A nanobody against a HicA family toxin

The surface this nanobody covers on its target, a HicA family addiction module toxin from the Terrabacteria group, takes in one face of a helix, the neighboring strands and the loops around them. It mixes acidic and basic side chains with valines and tyrosines.

Target sequence: MPRKYPPLTPDEVVRILRARGFDYDHSRGSHEYYKGTIKGIPRTVTVDVHYGEFDAKMIRFLLDQSGLTREEFYGSTKRTAKKINLRAERYPIPLDEKQG

Starting nanobody sequence: EVQLVESGGGLVQPGGSLRLSCAASGFSFGNLYMSWVRQAPGKGLEWVATIEGEDDEKYYVDSVKGRFTISRDNAKKSLYLQMNSLRAEDTAVYYCARTLEPKPTENIEKDIPHRGQGTLVTVSS

Folding the sequences together gives this model.
Amino acid sequence: MPRKYPPLTPDEVVRILRARGFDYDHSRGSHEYYKGTIKGIPRTVTVDVHYGEFDAKMIRFLLDQSGLTREEFYGSTKRTAKKINLRAERYPIPLDEKQG
Amino acid sequence: EVQLVESGGGLVQPGGSLRLSCAASGFSFGNLYMSWVRQAPGKGLEWVATIEGEDDEKYYVDSVKGRFTISRDNAKKSLYLQMNSLRAEDTAVYYCARTLEPKPTENIEKDIPHRGQGTLVTVSS
């Protein structure tokens, strides 16, 4: 069965980012900006807390900004990993440092 | 836009009570940590209390435990702080805030993406 990736709430997304070492930087309106470094590259991720949940298209945008794969993103906390039936010894799961 | 509007502040004698309210709009209120923070005259921000979104677990700074109660109404998008047994040291501007952690401590301003303009509580004889 293909893995299903359900929507996430803004709090779940922020918990993912903080688990991956992102820090809150500033806000503009309902947009919160988080800064971190993923796979050696500085990243800025924008989270709009106006939305009650983030669907697949919104999650894709967050993946692009963060530099995380979808599995890495959901696998950043136990709660979100459970939503995709991912079981690991620790969270966040290790980053996949793939060669292109 | 995100708005947080506090009300219910005022002048009260030591030992008295006040109930603060906060009206929230422009964000997903029930899915975020909501907190009260305060700033006494000439001092920095101090975290007071937090309520978790989903489970309504409540956290308090030690100095207010047993005297203050945080609560919320997700249908009304409202946050409350019941303050009993007030003391002069509780005098401050109280802010309703979205915080990133249940117990923001060091560098509290880094953990407050949004806060209101505040409501003044004065505890004085």
């Amino acid at each position: 069965m293909p893995r299903k990736y359900p929507p996430l709430t803004p709090d779940e997304v922020v918990r993912i980012l903080r688990a991956r070492g992102f820090d809150y930087d500033h806000s503009r309106g309902s947009h919160e900006y988080y800064k971190g470094t993923i796979k050696g590259i500085p990243r800025t991720v924008t989270v709009d807390v106006h939305y009650g949940e983030f669907d697949a298209k919104m999650i894709r945008f967050l993946l692009d900004q963060s530099g995380l794969t979808r599995e890495e993103f959901y696998g950043s906390t136990k709660r979100t990993a459970k939503k995709i039936n991912l079981r690991a010894e620790r969270y966040p799961i290790p980053l996949d440092e793939k060669q292109g | 836009e995100v708005q947080l509007v506090e009300s219910g502040g005022g002048l009260v004698q030591p030992g008295g009570s006040l109930r603060l309210s906060c009206a929230a709009s422009g964000f997903s209120f029930g899915n975020l940590y909501m907190s009260w923070v305060r700033q006494a005259p000439g001092k920095g921000l101090e975290w007071v209390a937090t309520i978790e979104g989903e489970d309504d677990e409540k956290y308090y700074v030690d100095s207010v435990k047993g005297r203050f109660t945080i609560s919320r109404d997700n249908a009304k998008k409202s946050l409350y702080l019941q303050m009993n047994s007030l003391r002069a040291e509780d005098t401050a501007v109280y802010y309703c805030a979205r915080t990133l952690e249940p117990k923001p401590t060091e560098n509290i301003e880094k953990d407050i993406p949004h806060r209101g303009q505040g409501t003044l509580v004065t505890v004085s004889s």

Numbering runs sequentially along each chain and follows no antibody scheme. All structures and binding outcomes here are computational estimates, and none has been measured. Each variant is made from and compared with the current lead, initially the starting nanobody.

K110I replaces a CDR3 lysine that only grazes target Y24. The variant shows essentially unchanged predicted binding. The isoleucine finds no lasting contact, while binder D111 settles against target Y24. The lysine seems to contribute little, and the change is set aside.

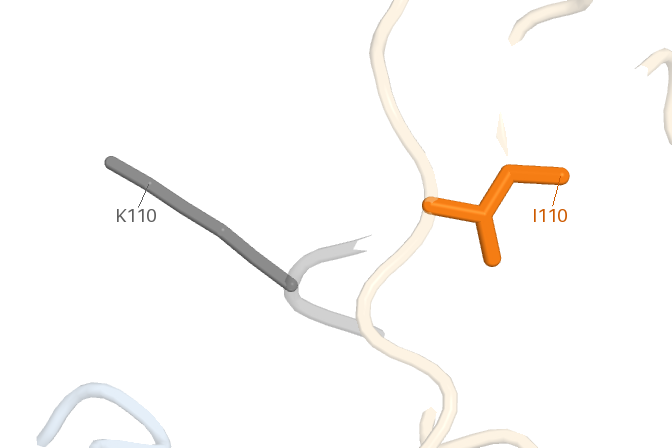
K110I, with the old binder laid onto the new pose, the old side chain gray and the new one orange; target residues, blue in close-ups, are too distant to appear. In every panel, a dashed line is a polar contact in that particular model; the text follows the consensus of the predictions, so the two can differ.

F27Q and H114S together alter a CDR1 phenylalanine resting on target V49 and a CDR3 histidine hydrogen-bonded to target E32. If the binder takes on both, its engagement is predicted to be impaired. No reliable pose emerges. Losing either the hydrophobic contact or the hydrogen bond could be responsible, and neither change is kept.

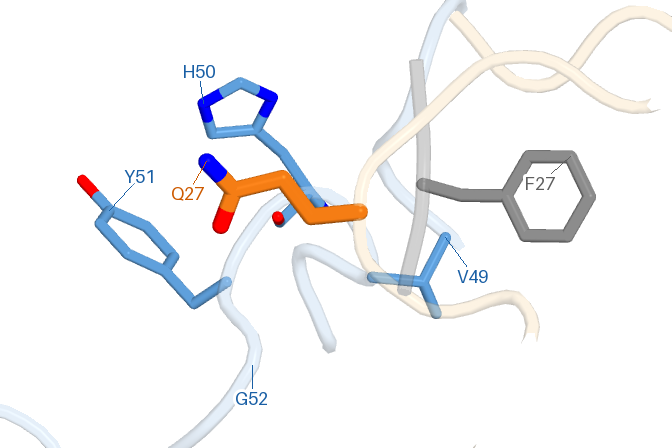
F27Q with target V49, H50, Y51 and G52.

Y33S removes a CDR1 ring whose hydroxyl-bearing side chain lies by the helix, where the residue hydrogen-bonds to target R15. The variant is modelled to bind about as well as the current lead, which stays. Serine bonds to target D11 instead, and binder E54 gains contact with target T9, so the new interactions may offset the lost one.

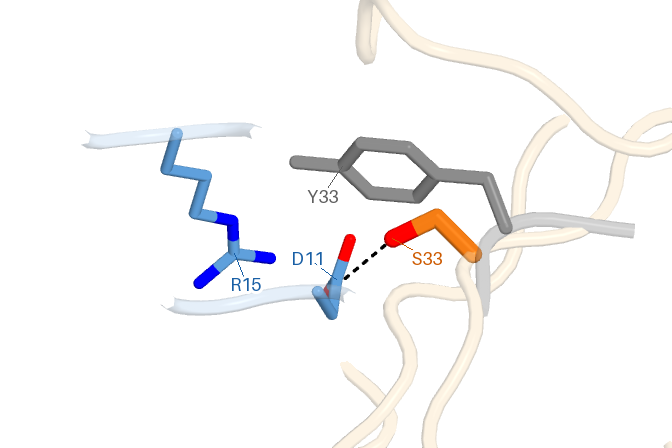
Y33S with target D11 and R15.

F29S changes a CDR1 phenylalanine that has no consistent contact with the target. In silico, affinity is on par with the current lead. Serine makes no steady contact either, which probably explains the indifference, and the phenylalanine stays.

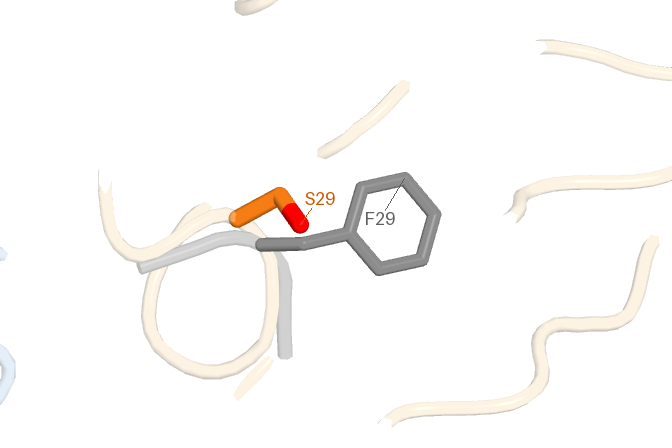
F29S, with no target residue near enough to draw.

R98I replaces the CDR3 arginine that lies against target E32 and forms a salt bridge with it. The variant shows poorer predicted binding and is dropped. Its pose is uncertain, but a short, branched hydrocarbon cannot pair with a carboxylate, making the lost bridge a likely cause.

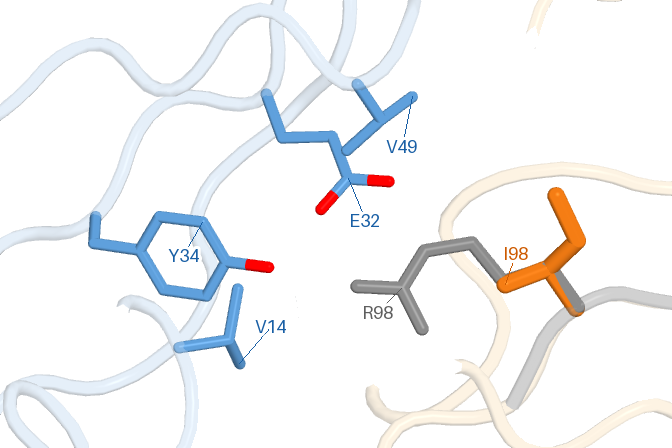
R98I laid onto the earlier design's pose, with target V14, E32, Y34 and V49.

P113Q alters a CDR3 proline nestled against target Y24 and E32. With this change, engagement is expected to be impaired, so proline stays. The variant cannot be placed with confidence. Glutamine may be too long for the space that the compact ring occupies.

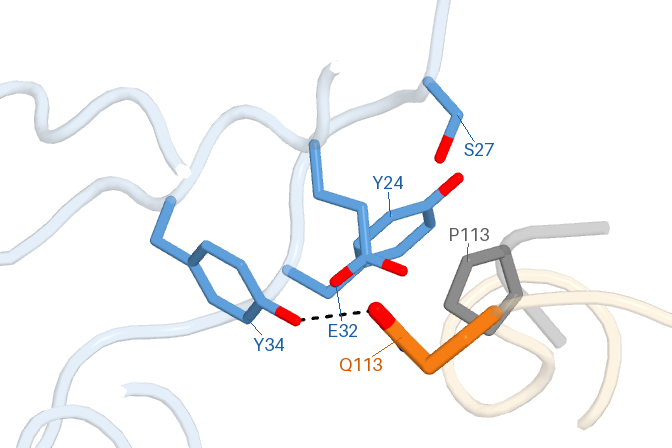
P113Q with target Y24, S27, E32 and Y34.

R98N puts a small amide in place of the arginine paired with target E32. The variant shows reduced binding in the prediction and is not kept. There is no dependable pose to inspect, but alongside R98I it suggests that polarity is insufficient here without arginine's charge or reach.

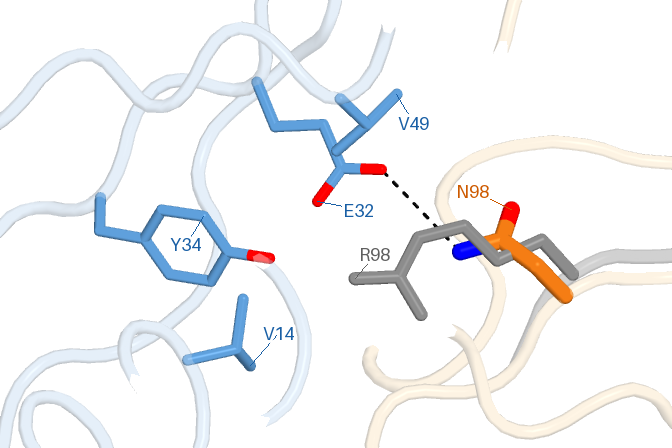
R98N with target V14, E32, Y34 and V49.

L100K changes a CDR3 leucine that sits among target R18, Y24 and Y34. Computed affinity declines relative to the current lead, and leucine stays. The binding geometry is unresolved. Lysine would plausibly bring a positive charge up against the target's arginine while covering the tyrosine rings less well.

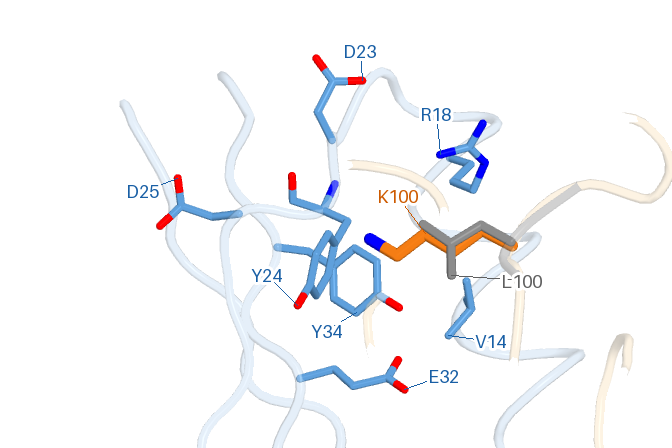
L100K laid onto the earlier design's pose, with target residues including R18, Y24 and Y34.

Y33I exchanges the tyrosine bonded to target R15 for a branched aliphatic residue. The variant shows better predicted binding and becomes the current lead. Isoleucine rests against target D11. Since serine brings no gain here, the benefit probably comes from the fit of a medium-sized nonpolar side chain more than from removing the ring.

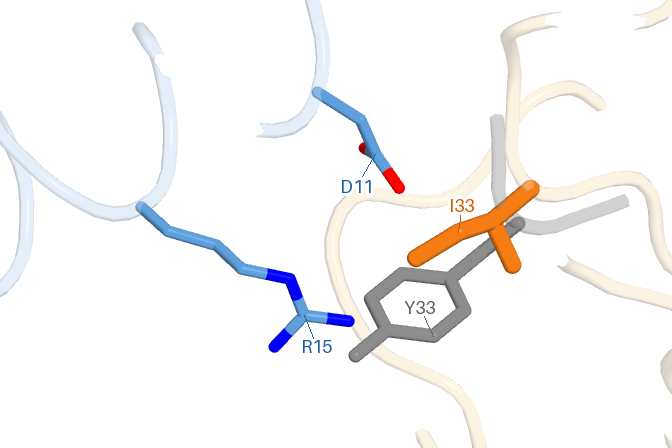
Y33I with target D11 and R15.

P113S substitutes serine for the proline against target Y24 and E32. If the binder takes on this change, its engagement is predicted to be preserved. Serine keeps both contacts, hydrogen-bonds to target E32 and adds backbone hydrogen bonds with target Y24 and S27. Binder H114 trades its bond to target E32 for one to the backbone of target G29, and binder N31 stops leaning on target G52. Gains and losses appear to cancel, with a small residue fitting where glutamine may not. The current lead keeps proline.

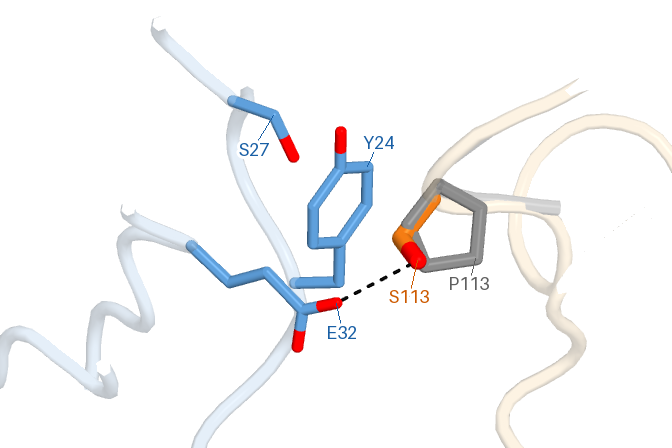
P113S with target Y24, S27 and E32.

R98N and P102D together replace the arginine bridging to target E32 and a CDR3 proline that brushes target R15. The variant shows greatly reduced modelled binding and is discarded. It yields no trustworthy pose. R98N alone is already unfavorable in the starting nanobody; losing proline's rigidity might add to the cost, but P102D is not tested separately.

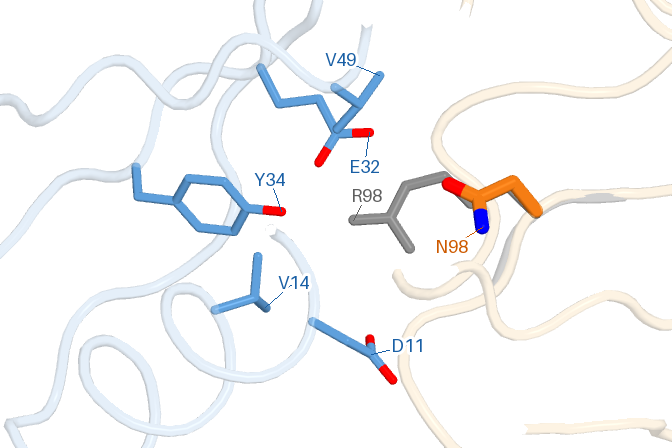
R98N laid onto the earlier design's pose, with target D11, V14, E32, Y34 and V49.

N31K alters a CDR1 asparagine that, in the current lead, touches target G52 and hydrogen-bonds to its backbone. In silico, affinity improves, and this variant becomes the current lead, carrying Y33I with it. Lysine keeps the contact with target G52 but loses the hydrogen bond, so the contacts do not explain the gain.

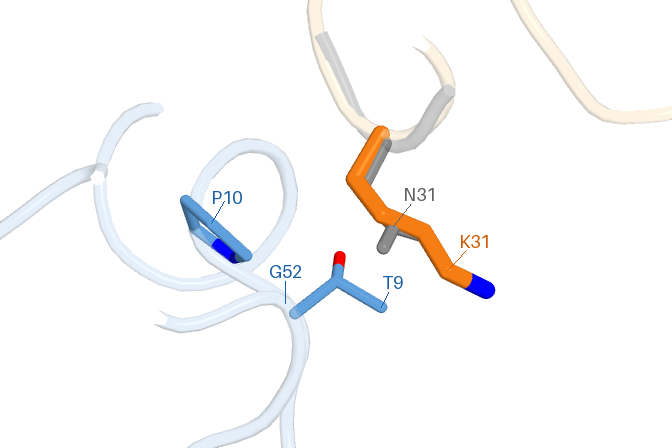
N31K with target T9, P10 and G52.

E101Y replaces a CDR3 glutamate that lies along target R18 and forms a salt bridge with it. The variant shows poorer predicted binding and is dropped. Tyrosine still touches that arginine and hydrogen-bonds to it, but binder L100 loses its own contact there. A neutral ring seems a poor substitute for the charge pair, and its bulk may disturb the leucine.

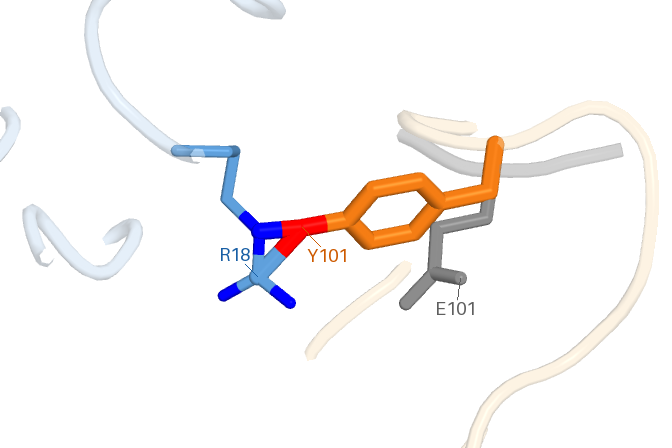
E101Y with target R18.

E52D shortens a CDR2 glutamate that bridges to target R15 while sitting near the like charge of target D11. With this change, engagement is expected to be preserved. Aspartate keeps both relationships, and binder E54 gains a salt bridge with target R79 but approaches the acidic target E12. Attraction and repulsion appear to stay balanced, and the current lead is unchanged.

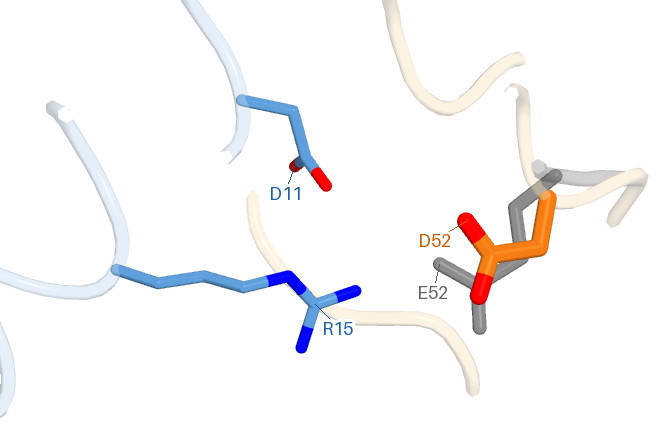
E52D with target D11 and R15.

G26P changes a CDR1 glycine in faint contact with target S30 and H50. The variant shows reduced computed binding, so glycine stays. Proline retains only a glancing contact with target H50. So small a difference hardly explains the result; proline may instead restrict the backbone leading into binder F27 and S28.

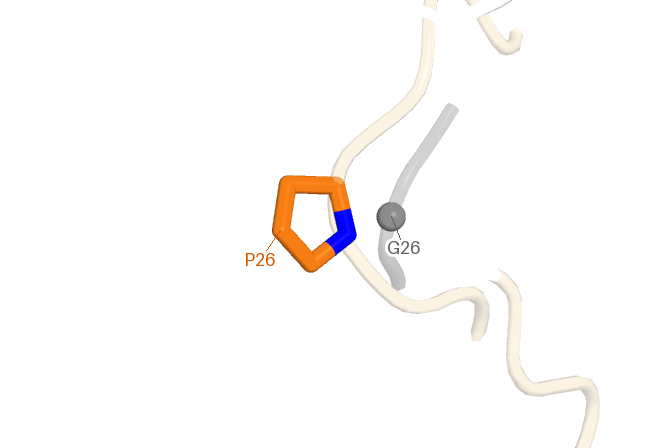
G26P, with no target residue near enough to draw.

S28N and R98Y alter a CDR1 serine joined to target V49 by a backbone-to-backbone hydrogen bond and the arginine paired with target E32. Predicted affinity declines sharply relative to the current lead, and both changes are dropped. No pose is well defined. Loss of the salt bridge would fit the other variants at binder position 98, though the two effects cannot be separated.

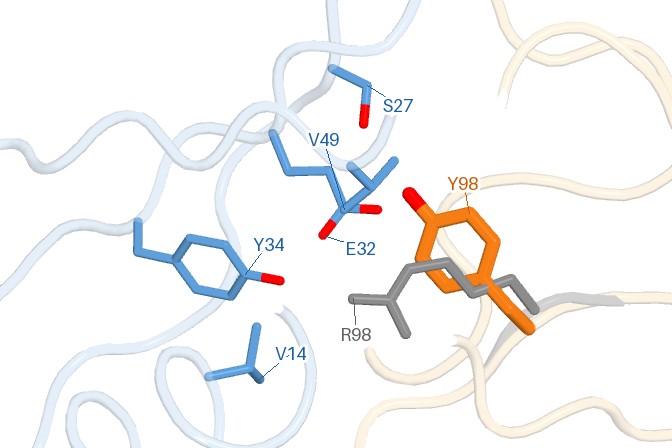
R98Y laid onto the earlier design's pose, with target V14, S27, E32, Y34 and V49.

S28A and D111L replace that same serine, bonded to the backbone of target V49, and a CDR3 aspartate salt-bridged to target R18. The variant shows much better predicted binding and becomes the current lead. Alanine keeps the backbone bond, which needs no hydroxyl, while leucine only skims target R18. Binder K31 gains contact with target T9 and a backbone-to-backbone bond with target D11. Binder E101 gives up its salt bridge with target R18 and lies against target R15, and binder L100 leaves target Y24. The gain may come from this wider resettling, and neither change can be credited alone.

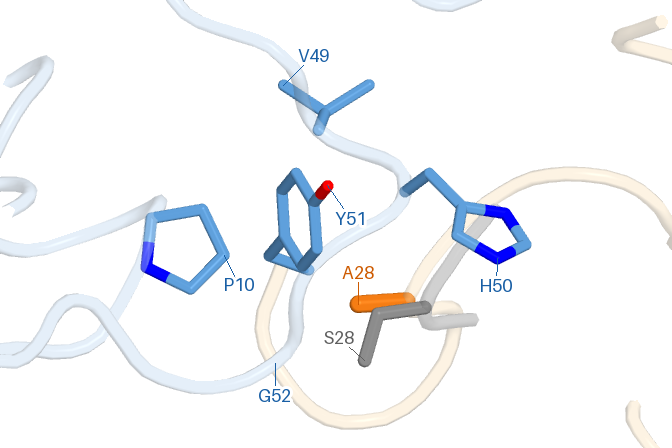
S28A with target P10, V49, H50, Y51 and G52.

The best design overall carries S28A, N31K, Y33I and D111L. It is predicted to bind far better than the start, and its interface is modelled with confidence.

Final nanobody sequence: EVQLVESGGGLVQPGGSLRLSCAASGFAFGKLIMSWVRQAPGKGLEWVATIEGEDDEKYYVDSVKGRFTISRDNAKKSLYLQMNSLRAEDTAVYYCARTLEPKPTENIEKLIPHRGQGTLVTVSS

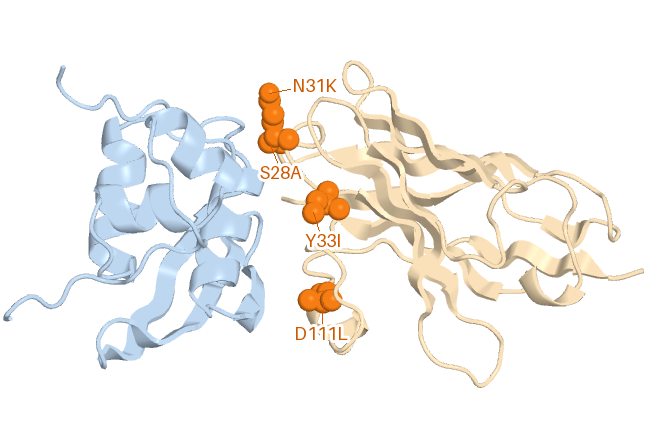
The final complex, with the target pale blue, the binder pale orange and side chains that differ from the start as orange spheres.

The predictions favor a binder that holds the target's strands with CDR3. Arginine at binder position 98, paired with target E32, has the strongest support, since every variant lacking it fares worse. Position 100 favors leucine over lysine against target R18 and Y34, and position 113 suits a compact proline or serine against target Y24 and E32. The helix arginines take acidic partners: in the final model, binder E52 and E101 pair with target R15, and binder E106 with target R18. An acid at binder position 111 appears dispensable, at least when leucine there accompanies alanine at 28.

In CDR1, the favored arrangement has binder F27 and L32 against target V49, a small residue at 28 bonding through its backbone, lysine at 31 beside target T9, P10 and G52, and isoleucine at 33 on target D11. Binder positions 29 and 110 tolerate the changes tried. The predictions argue against a neutral residue at binder position 98, lysine at 100, tyrosine at 101, glutamine at 113, proline at 26, and the combination of F27Q with H114S.